A minibinder for a fungal ricin B lectin domain

The binder covers a mixed surface on a ricin B lectin domain-containing protein from Agaricales: the edge of the final strand, nearby leucines, a loop bearing a phenylalanine, and an acidic loop. All structures and outcomes here reflect how a computer model sees the interface, and none comes from an experiment.

Target: MKLSYSSVLAFASIVAGQVMLHPNTAFNKCLEVRGDVRANGTAVQIFDCNGTPAQMWQLSLGPTSVRLANSNFCLDAGRTPLLGTPMKIWQCLENLPAQEWFLTSDDRIALVDRGLCLDLTNGNLTNTNVVQTFTCTDGNLNQVWLSG

Starting binder, 89 residues: NYDPVDSLSDEEREEFIRASEEFIALLEARLAGEDVSNSELAKAFVAIMVGITQRDPARRRVMFERISRENMENLLEFAKAKVARAKAR

Co-folded model of the target and the binder:
Amino acid sequence: MKLSYSSVLAFASIVAGQVMLHPNTAFNKCLEVRGDVRANGTAVQIFDCNGTPAQMWQLSLGPTSVRLANSNFCLDAGRTPLLGTPMKIWQCLENLPAQEWFLTSDDRIALVDRGLCLDLTNGNLTNTNVVQTFTCTDGNLNQVWLSG
Amino acid sequence: NYDPVDSLSDEEREEFIRASEEFIALLEARLAGEDVSNSELAKAFVAIMVGITQRDPARRRVMFERISRENMENLLEFAKAKVARAKAR
Repeated sequence: MKLSYSSVLAFASIVAGQVMLHPNTAFNKCLEVRGDVRANGTAVQIFDCNGTPAQMWQLSLGPTSVRLANSNFCLDAGRTPLLGTPMKIWQCLENLPAQEWFLTSDDRIALVDRGLCLDLTNGNLTNTNVVQTFTCTDGNLNQVWLSG
Repeated sequence: NYDPVDSLSDEEREEFIRASEEFIALLEARLAGEDVSNSELAKAFVAIMVGITQRDPARRRVMFERISRENMENLLEFAKAKVARAKAR
């Protein structure tokens, strides 16, 4: 029997709410707030997916904040983000460029108007690797974030 | 704890389970050395995406062209965990 096109495509809808974010196809790894410490400056890193609130995010396709779910903390690139700037959370603030991201149609999370993307530092999947901003580069799998 | 599959309606949940078991079977076949096409895997994977990742089969085909064996195994465990979560609801 041949499996043809997916029947679920007729039911394709955006699932509202919160998601885990995986670095590219490493579905066992999740973007997380280190230690679930909800404070300004807490590092954002990858870690083994564990289903905790530290690994649940709220964001939308296109212009978006990247909010730690059910919190007032947002992914923050800092005042002067550069190549290799380590990511952190900060209290969500309206109209703060450091917290204004764009979820692209090719699954990248770009800092608006800066040419910088959320990037898996050195492609390193080891737990506690703090993620960074880095030059948006087409085809760079370290900048692909799949939700689930 | 929350999982995105928790937000599915009863009808969506049943279809998600069916589609996911099909994807799991295809991925297991590929890992066992059978000649499963990247196009077929991509279409099956798009059918089970519950997050905000773009549901573009061509982009997913490229994903399967480049995915490591280790990450295929991680994806298999991810899909199985999602099915178990959906069934437990």

Each step mutates the binder and is compared with the current lead, initially this starting design.

What does Glu22Met do in the first helix? It scores far below the current lead. The glutamate has no steady target contact, and methionine only grazes target Tyr5. The pose shifts, adding contacts at the binder's N-terminus but costing binder Gln54 its backbone hydrogen bond to target Asp107.

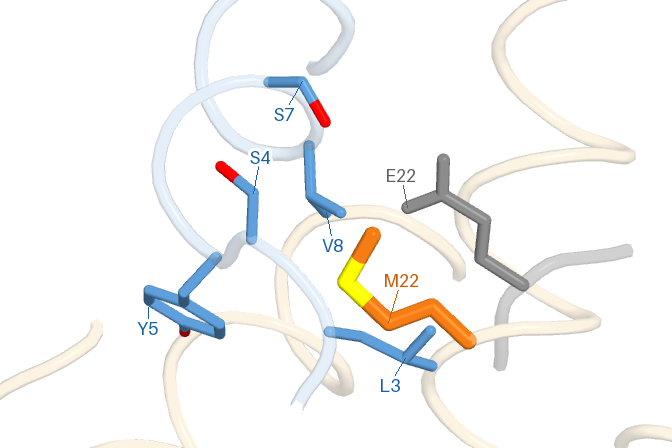
Glu22Met near target Tyr5 and Val8, with the old side chain gray, the new one orange and target residues blue. Throughout, dashed lines are the polar contacts of just the one model drawn; the text follows the consensus of the predictions, so the two can differ.

How does Ser7Tyr fare in the N-terminal loop? It scores below the lead. Tyrosine reaches target Val15, where serine has no steady partner. However, binder Pro4 loses target Val19, and binder Phe78 loses target His22 and Gly148, so the new packing seems to cost more than it brings.

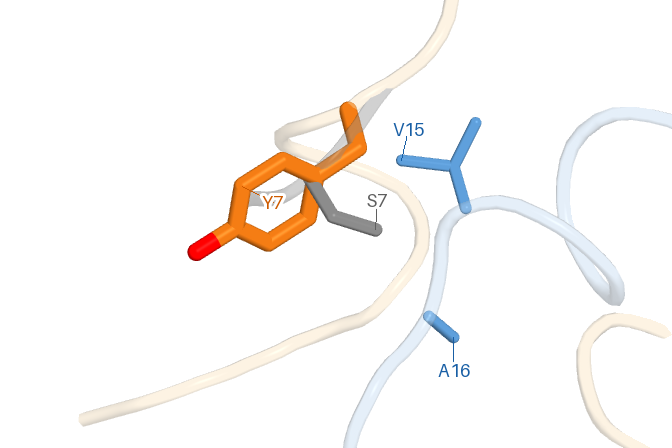
Ser7Tyr beside target Val15 and Ala16.

What happens with Arg66Leu in the third helix? The score falls far below the lead's. Arginine only brushes target Gly139 and Leu141, yet with leucine the model cannot place the binder confidently. Such light contacts do not explain the drop.

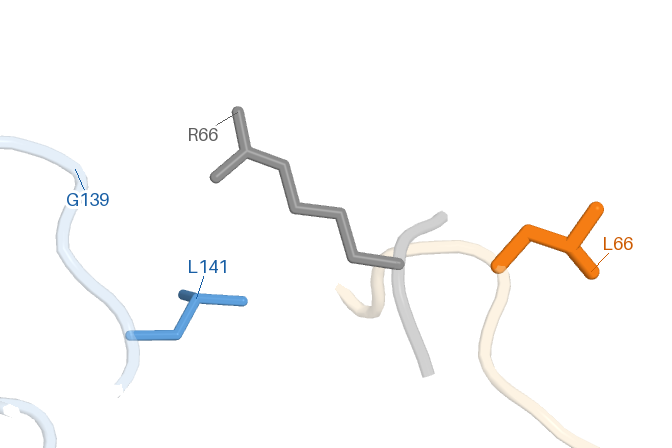
Arg66Leu overlaid on the earlier pose, near target Gly139 and Leu141.

What about Thr53Gln, in the loop after the second helix? It scores above the lead and replaces it. Threonine rests against target Leu146 and hydrogen bonds with target Ser147. Glutamine keeps both partners, also packs against target Asp107, and hydrogen bonds to the backbone of target Trp145. Its longer reach along the strand appears to outweigh the loss of backbone bonds from this residue and binder Gln54.

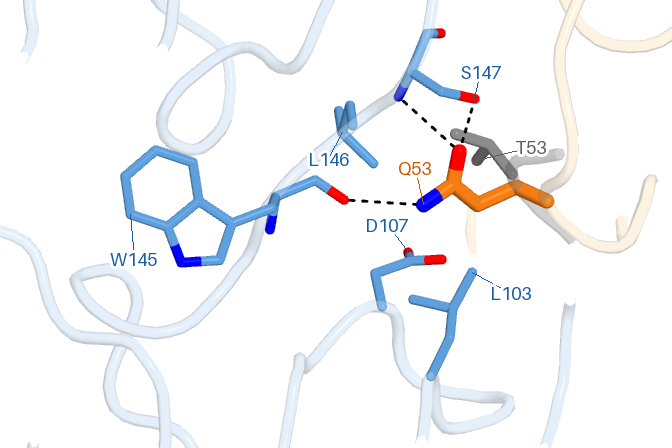
Thr53Gln with target Asp107, Trp145, Leu146 and Ser147.

How does Phe78Asn affect the fourth helix's contribution? The variant scores far below the lead. The ring lies against target His22, Phe27 and Gly148, whereas asparagine yields no reliable pose. A small amide probably cannot cover this broad patch.

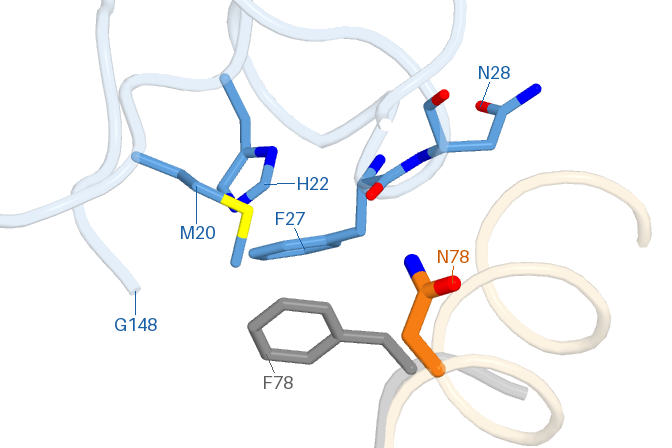
Phe78Asn overlaid on the earlier pose, with target His22, Phe27 and Gly148.

What does Glu22Met do with Gln53 now in place? It scores below the lead. Neither side chain holds a steady target contact, and binder Gln53 even adds packing against target Ser147. The contacts leave the decline unexplained, though an exposed charge may suit this helix better than a greasy group.

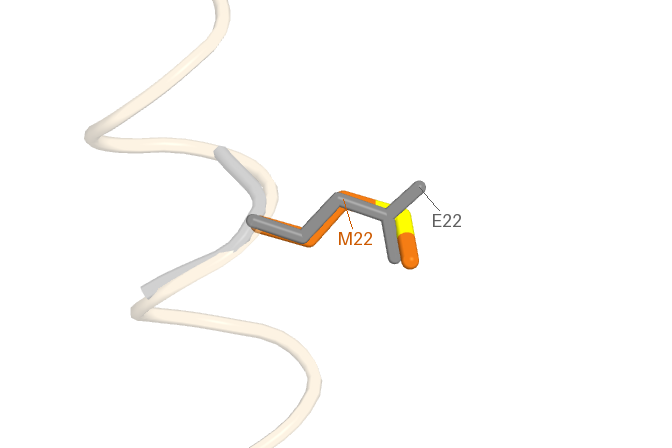
Glu22Met, with no target residue close enough to draw.

How do Glu11Leu, Glu15Gln and Arg66Glu fare together? They score far below the lead. Positions 11 and 15, in the first helix, have no steady target partner before or after, and position 66 loses its faint contacts. The binder moves, and its Gln53 loses packing against target Asp107 and hydrogen bonds to target Trp145 and Ser147. No single mutation can be blamed.

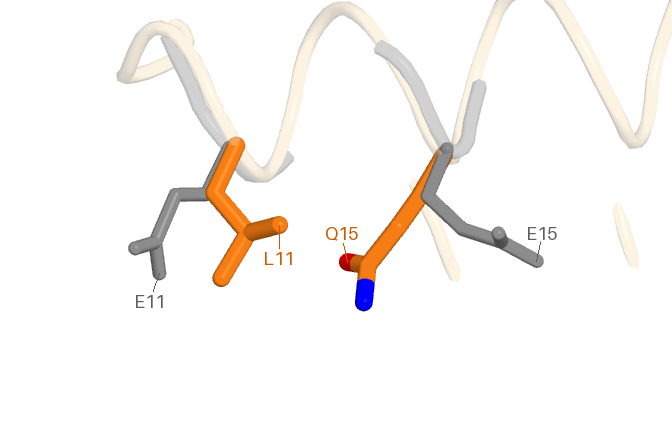
Glu11Leu and Glu15Gln, with the old binder overlaid on the new pose and no target residue nearby.

What follows from Arg60Lys in the third helix? The design scores far below the lead. Both side chains form a salt bridge with target Asp107, but the pose shifts and binder Phe78 leaves target Gly148. Charge alone seems insufficient; arginine's flat guanidinium group may fix the geometry better.

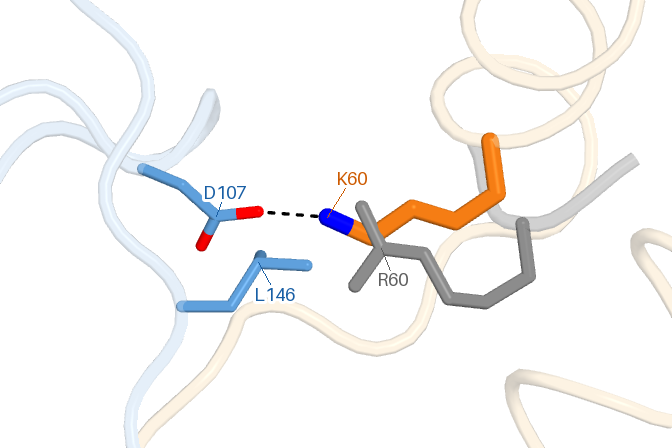
Arg60Lys with target Asp107 and Leu146.

Where does Phe78Arg land? It scores far below the lead. In place of ring packing against target His22, Phe27 and Gly148, there is no dependable pose. Arginine is large, but its flexible, charged side chain probably substitutes poorly for an aromatic face.

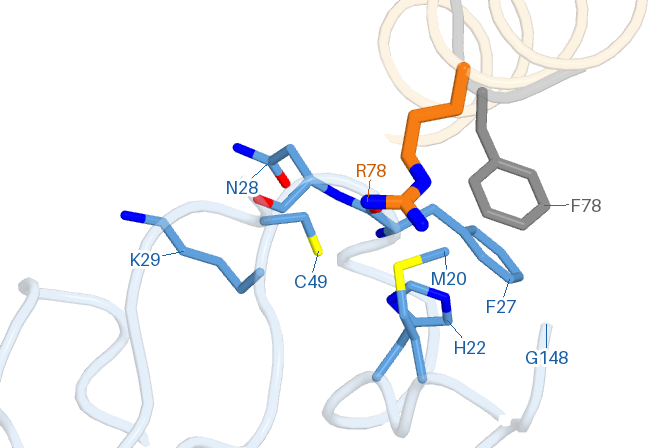
Phe78Arg overlaid on the earlier pose, among target Met20, His22, Phe27 and Gly148.

What does Ala47Tyr do in the second helix? Its score comes in below the lead's. Alanine skims target Phe11, while tyrosine packs against target Val8. Other contacts appear, including binder Phe45 against target Phe27, but binder Gln53 loses target Asp107. More contacts need not mean a better predicted fit.

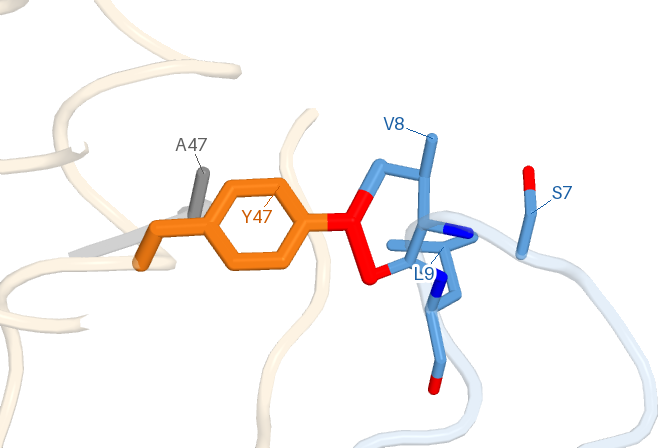
Ala47Tyr near target Ser7, Val8 and Leu9.

And Leu75Ser, in the fourth helix? This scores far below the lead. Leucine sits against target Phe27, and with serine the model settles on no trustworthy arrangement. A short hydroxyl side chain likely leaves that ring without enough hydrophobic cover.

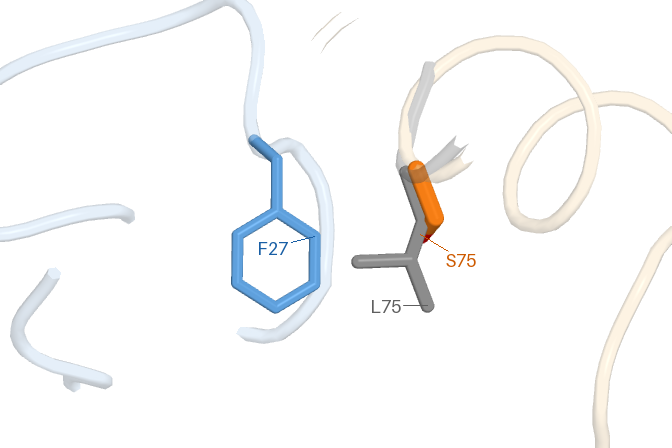
Leu75Ser overlaid on the earlier pose, beside target Phe27.

What comes of Asn1Asp at the binder's tip? It scores below the lead. Asparagine packs against target Gly51, while aspartate only skims target Gly51 and Pro53. The shapes are similar, so the added charge may be what loosens the contact.

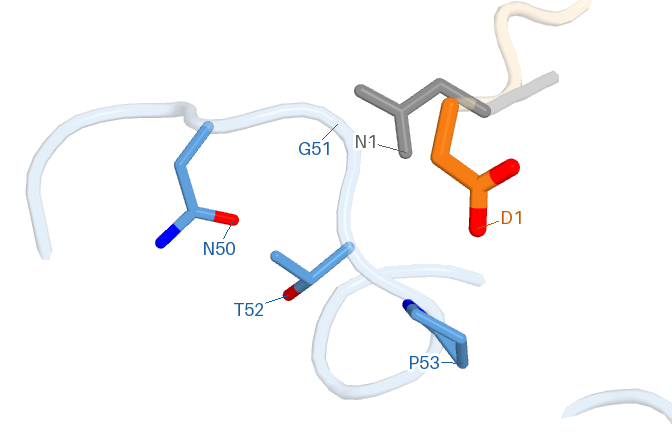
Asn1Asp by the target loop from Asn50 to Pro53.

How does Ile52Val fare, next to binder Gln53? It scores above the lead and is carried forward. Valine gives up target Val15 but keeps the packing against target Leu59 and Leu103 and the backbone hydrogen bond to target Ser147. Binder Arg59 gains a salt bridge with target Asp107 and a hydrogen bond to the backbone of target Asp106. The smaller side chain may let this region settle more closely.

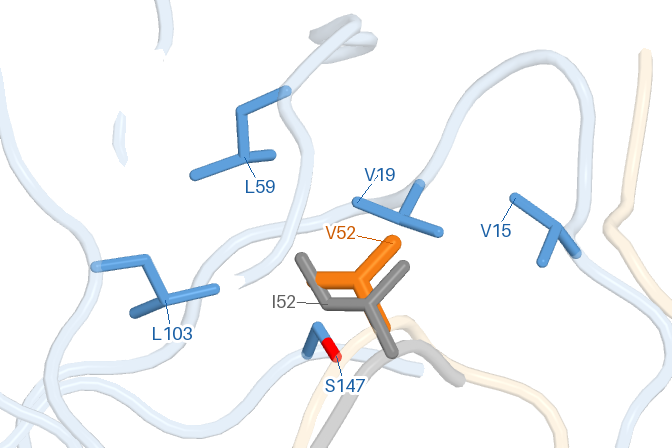
Ile52Val with target Val15, Leu59, Leu103 and Ser147.

What is the effect of Met63Leu in the third helix? It scores far below the lead. Methionine touches target Thr25, whereas leucine meets target Leu146. Despite gains elsewhere, binder Arg59 loses its bonds to target Asp106 and Asp107, and binder Asn71 loses target Ala26. Methionine's unbranched reach may seat this helix better.

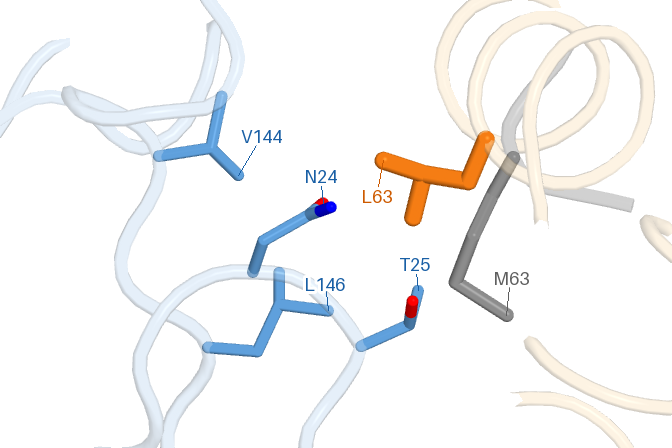
Met63Leu with target Thr25 and Leu146.

What does Asn71Ile do in the fourth helix? The result scores far below the lead. Asparagine hydrogen bonds to target Thr25 and nestles against that residue and target Ala26. Isoleucine's side chain cannot make the bond, a plausible reason that no convincing pose emerges.

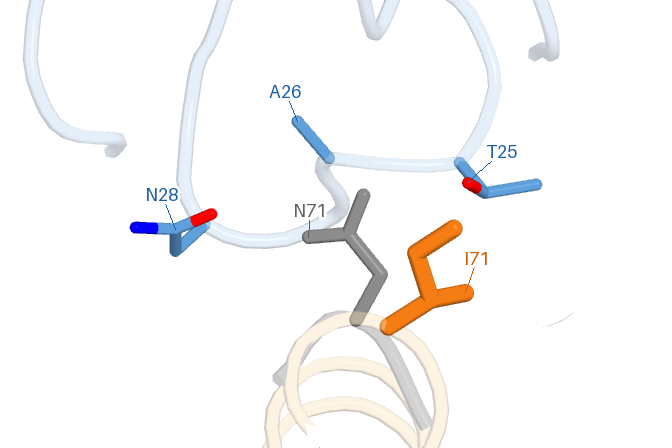
Asn71Ile overlaid on the earlier pose, with target Thr25, Ala26 and Asn28.

How does Gly51Tyr fare, just before binder Val52? It scores far below the lead. Glycine lightly touches target Ile14, Val19 and Ser147; with tyrosine, the binder's placement becomes uncertain. The ring may lack room, or the loop may need glycine's backbone freedom.

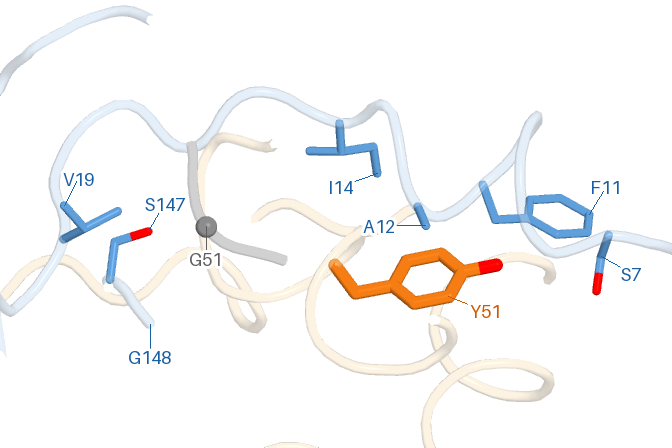
Gly51Tyr overlaid on the earlier pose, near target Ile14, Val19 and Ser147.

What happens with Leu8Asp in the N-terminal loop? The score drops far below the lead's. Leucine packs against target Ile14, but aspartate finds no steady partner. The pose shifts, making some new contacts while binder Pro4 loses target Gly148. A carboxylate seems ill suited to this nonpolar spot.

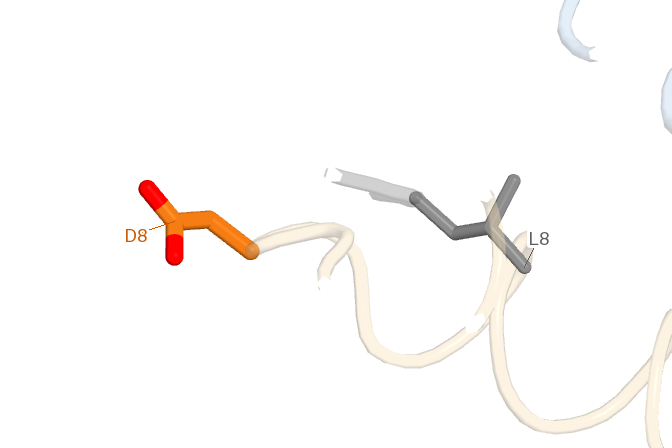
Leu8Asp, with the old binder overlaid on the new pose and no target residue nearby.

What do Glu12Ile, Lys43His and Phe78Tyr do together? They score above the lead, and all three are kept. In the first helix, Ile12 packs against target Leu9, where glutamate has no steady contact. Position 43, in the second helix, has no steady partner either way. Tyr78 retains target His22 and Phe27 but not Gly148, and binder Asn71 loses target Ala26. The new hydrophobic contact may help, but the credit cannot be divided.

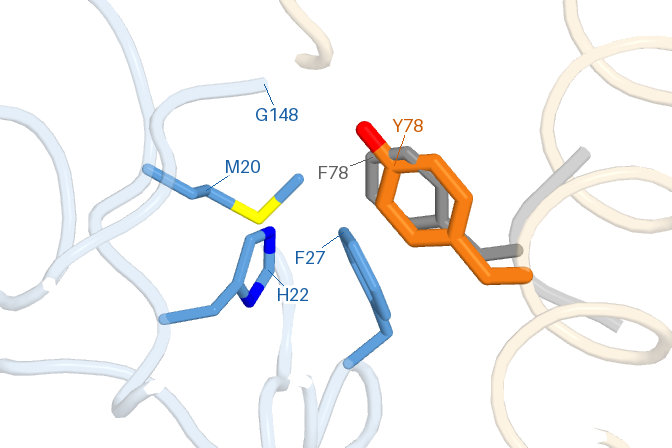
Phe78Tyr with target Met20, His22, Phe27 and Gly148.

How does Arg60Gln compare? It scores far below the lead. Arginine's salt bridge with target Asp107 gives way to a glancing contact. Taken with the lysine result, this suggests the site needs both arginine's charge and its shape.

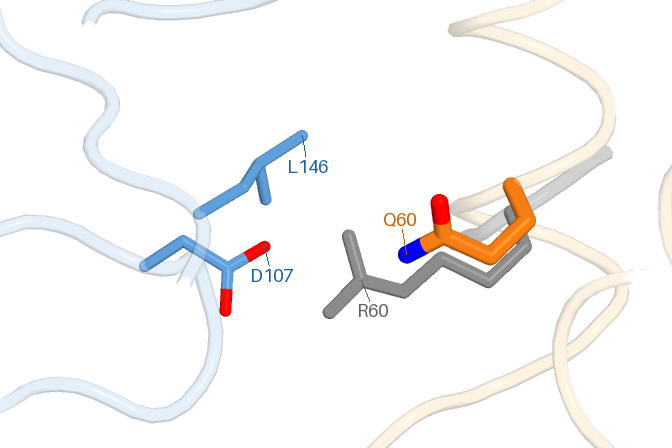
Arg60Gln with target Asp107 and Leu146.

The best design carries Glu12Ile, Lys43His, Ile52Val, Thr53Gln and Phe78Tyr. It scores far above the starting design, and its predicted interface is confident.

Final binder: NYDPVDSLSDEIREEFIRASEEFIALLEARLAGEDVSNSELAHAFVAIMVGVQQRDPARRRVMFERISRENMENLLEYAKAKVARAKAR

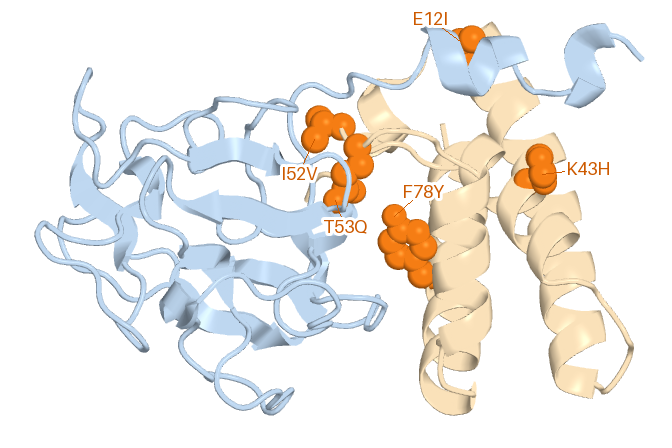
The final complex, with the target pale blue, the binder pale orange and side chains that differ from the start as orange spheres.

Along the target's final strand, the predictions favor a binder loop with glycine at 51, a compact valine at 52 against target Leu59 and Leu103, and glutamine at 53 bonding to target Trp145 and Ser147. Target Asp107 is best met by arginine at binder position 60.

Around target Phe27, they favor leucine at binder position 75 and an aromatic ring at 78, which also covers target His22. Target Thr25 suits methionine at binder position 63 and a hydrogen-bonding asparagine at 71. At the margins, they favor keeping binder Asn1, Leu8, Glu22 and Arg66, while isoleucine at 12 is promising but untested alone.

The predictions argue against small polar or charged replacements at the hydrophobic contacts, bulky rings at binder positions 7, 47 and 51, and assuming that a similar side chain can stand in for binder Arg60 or Met63.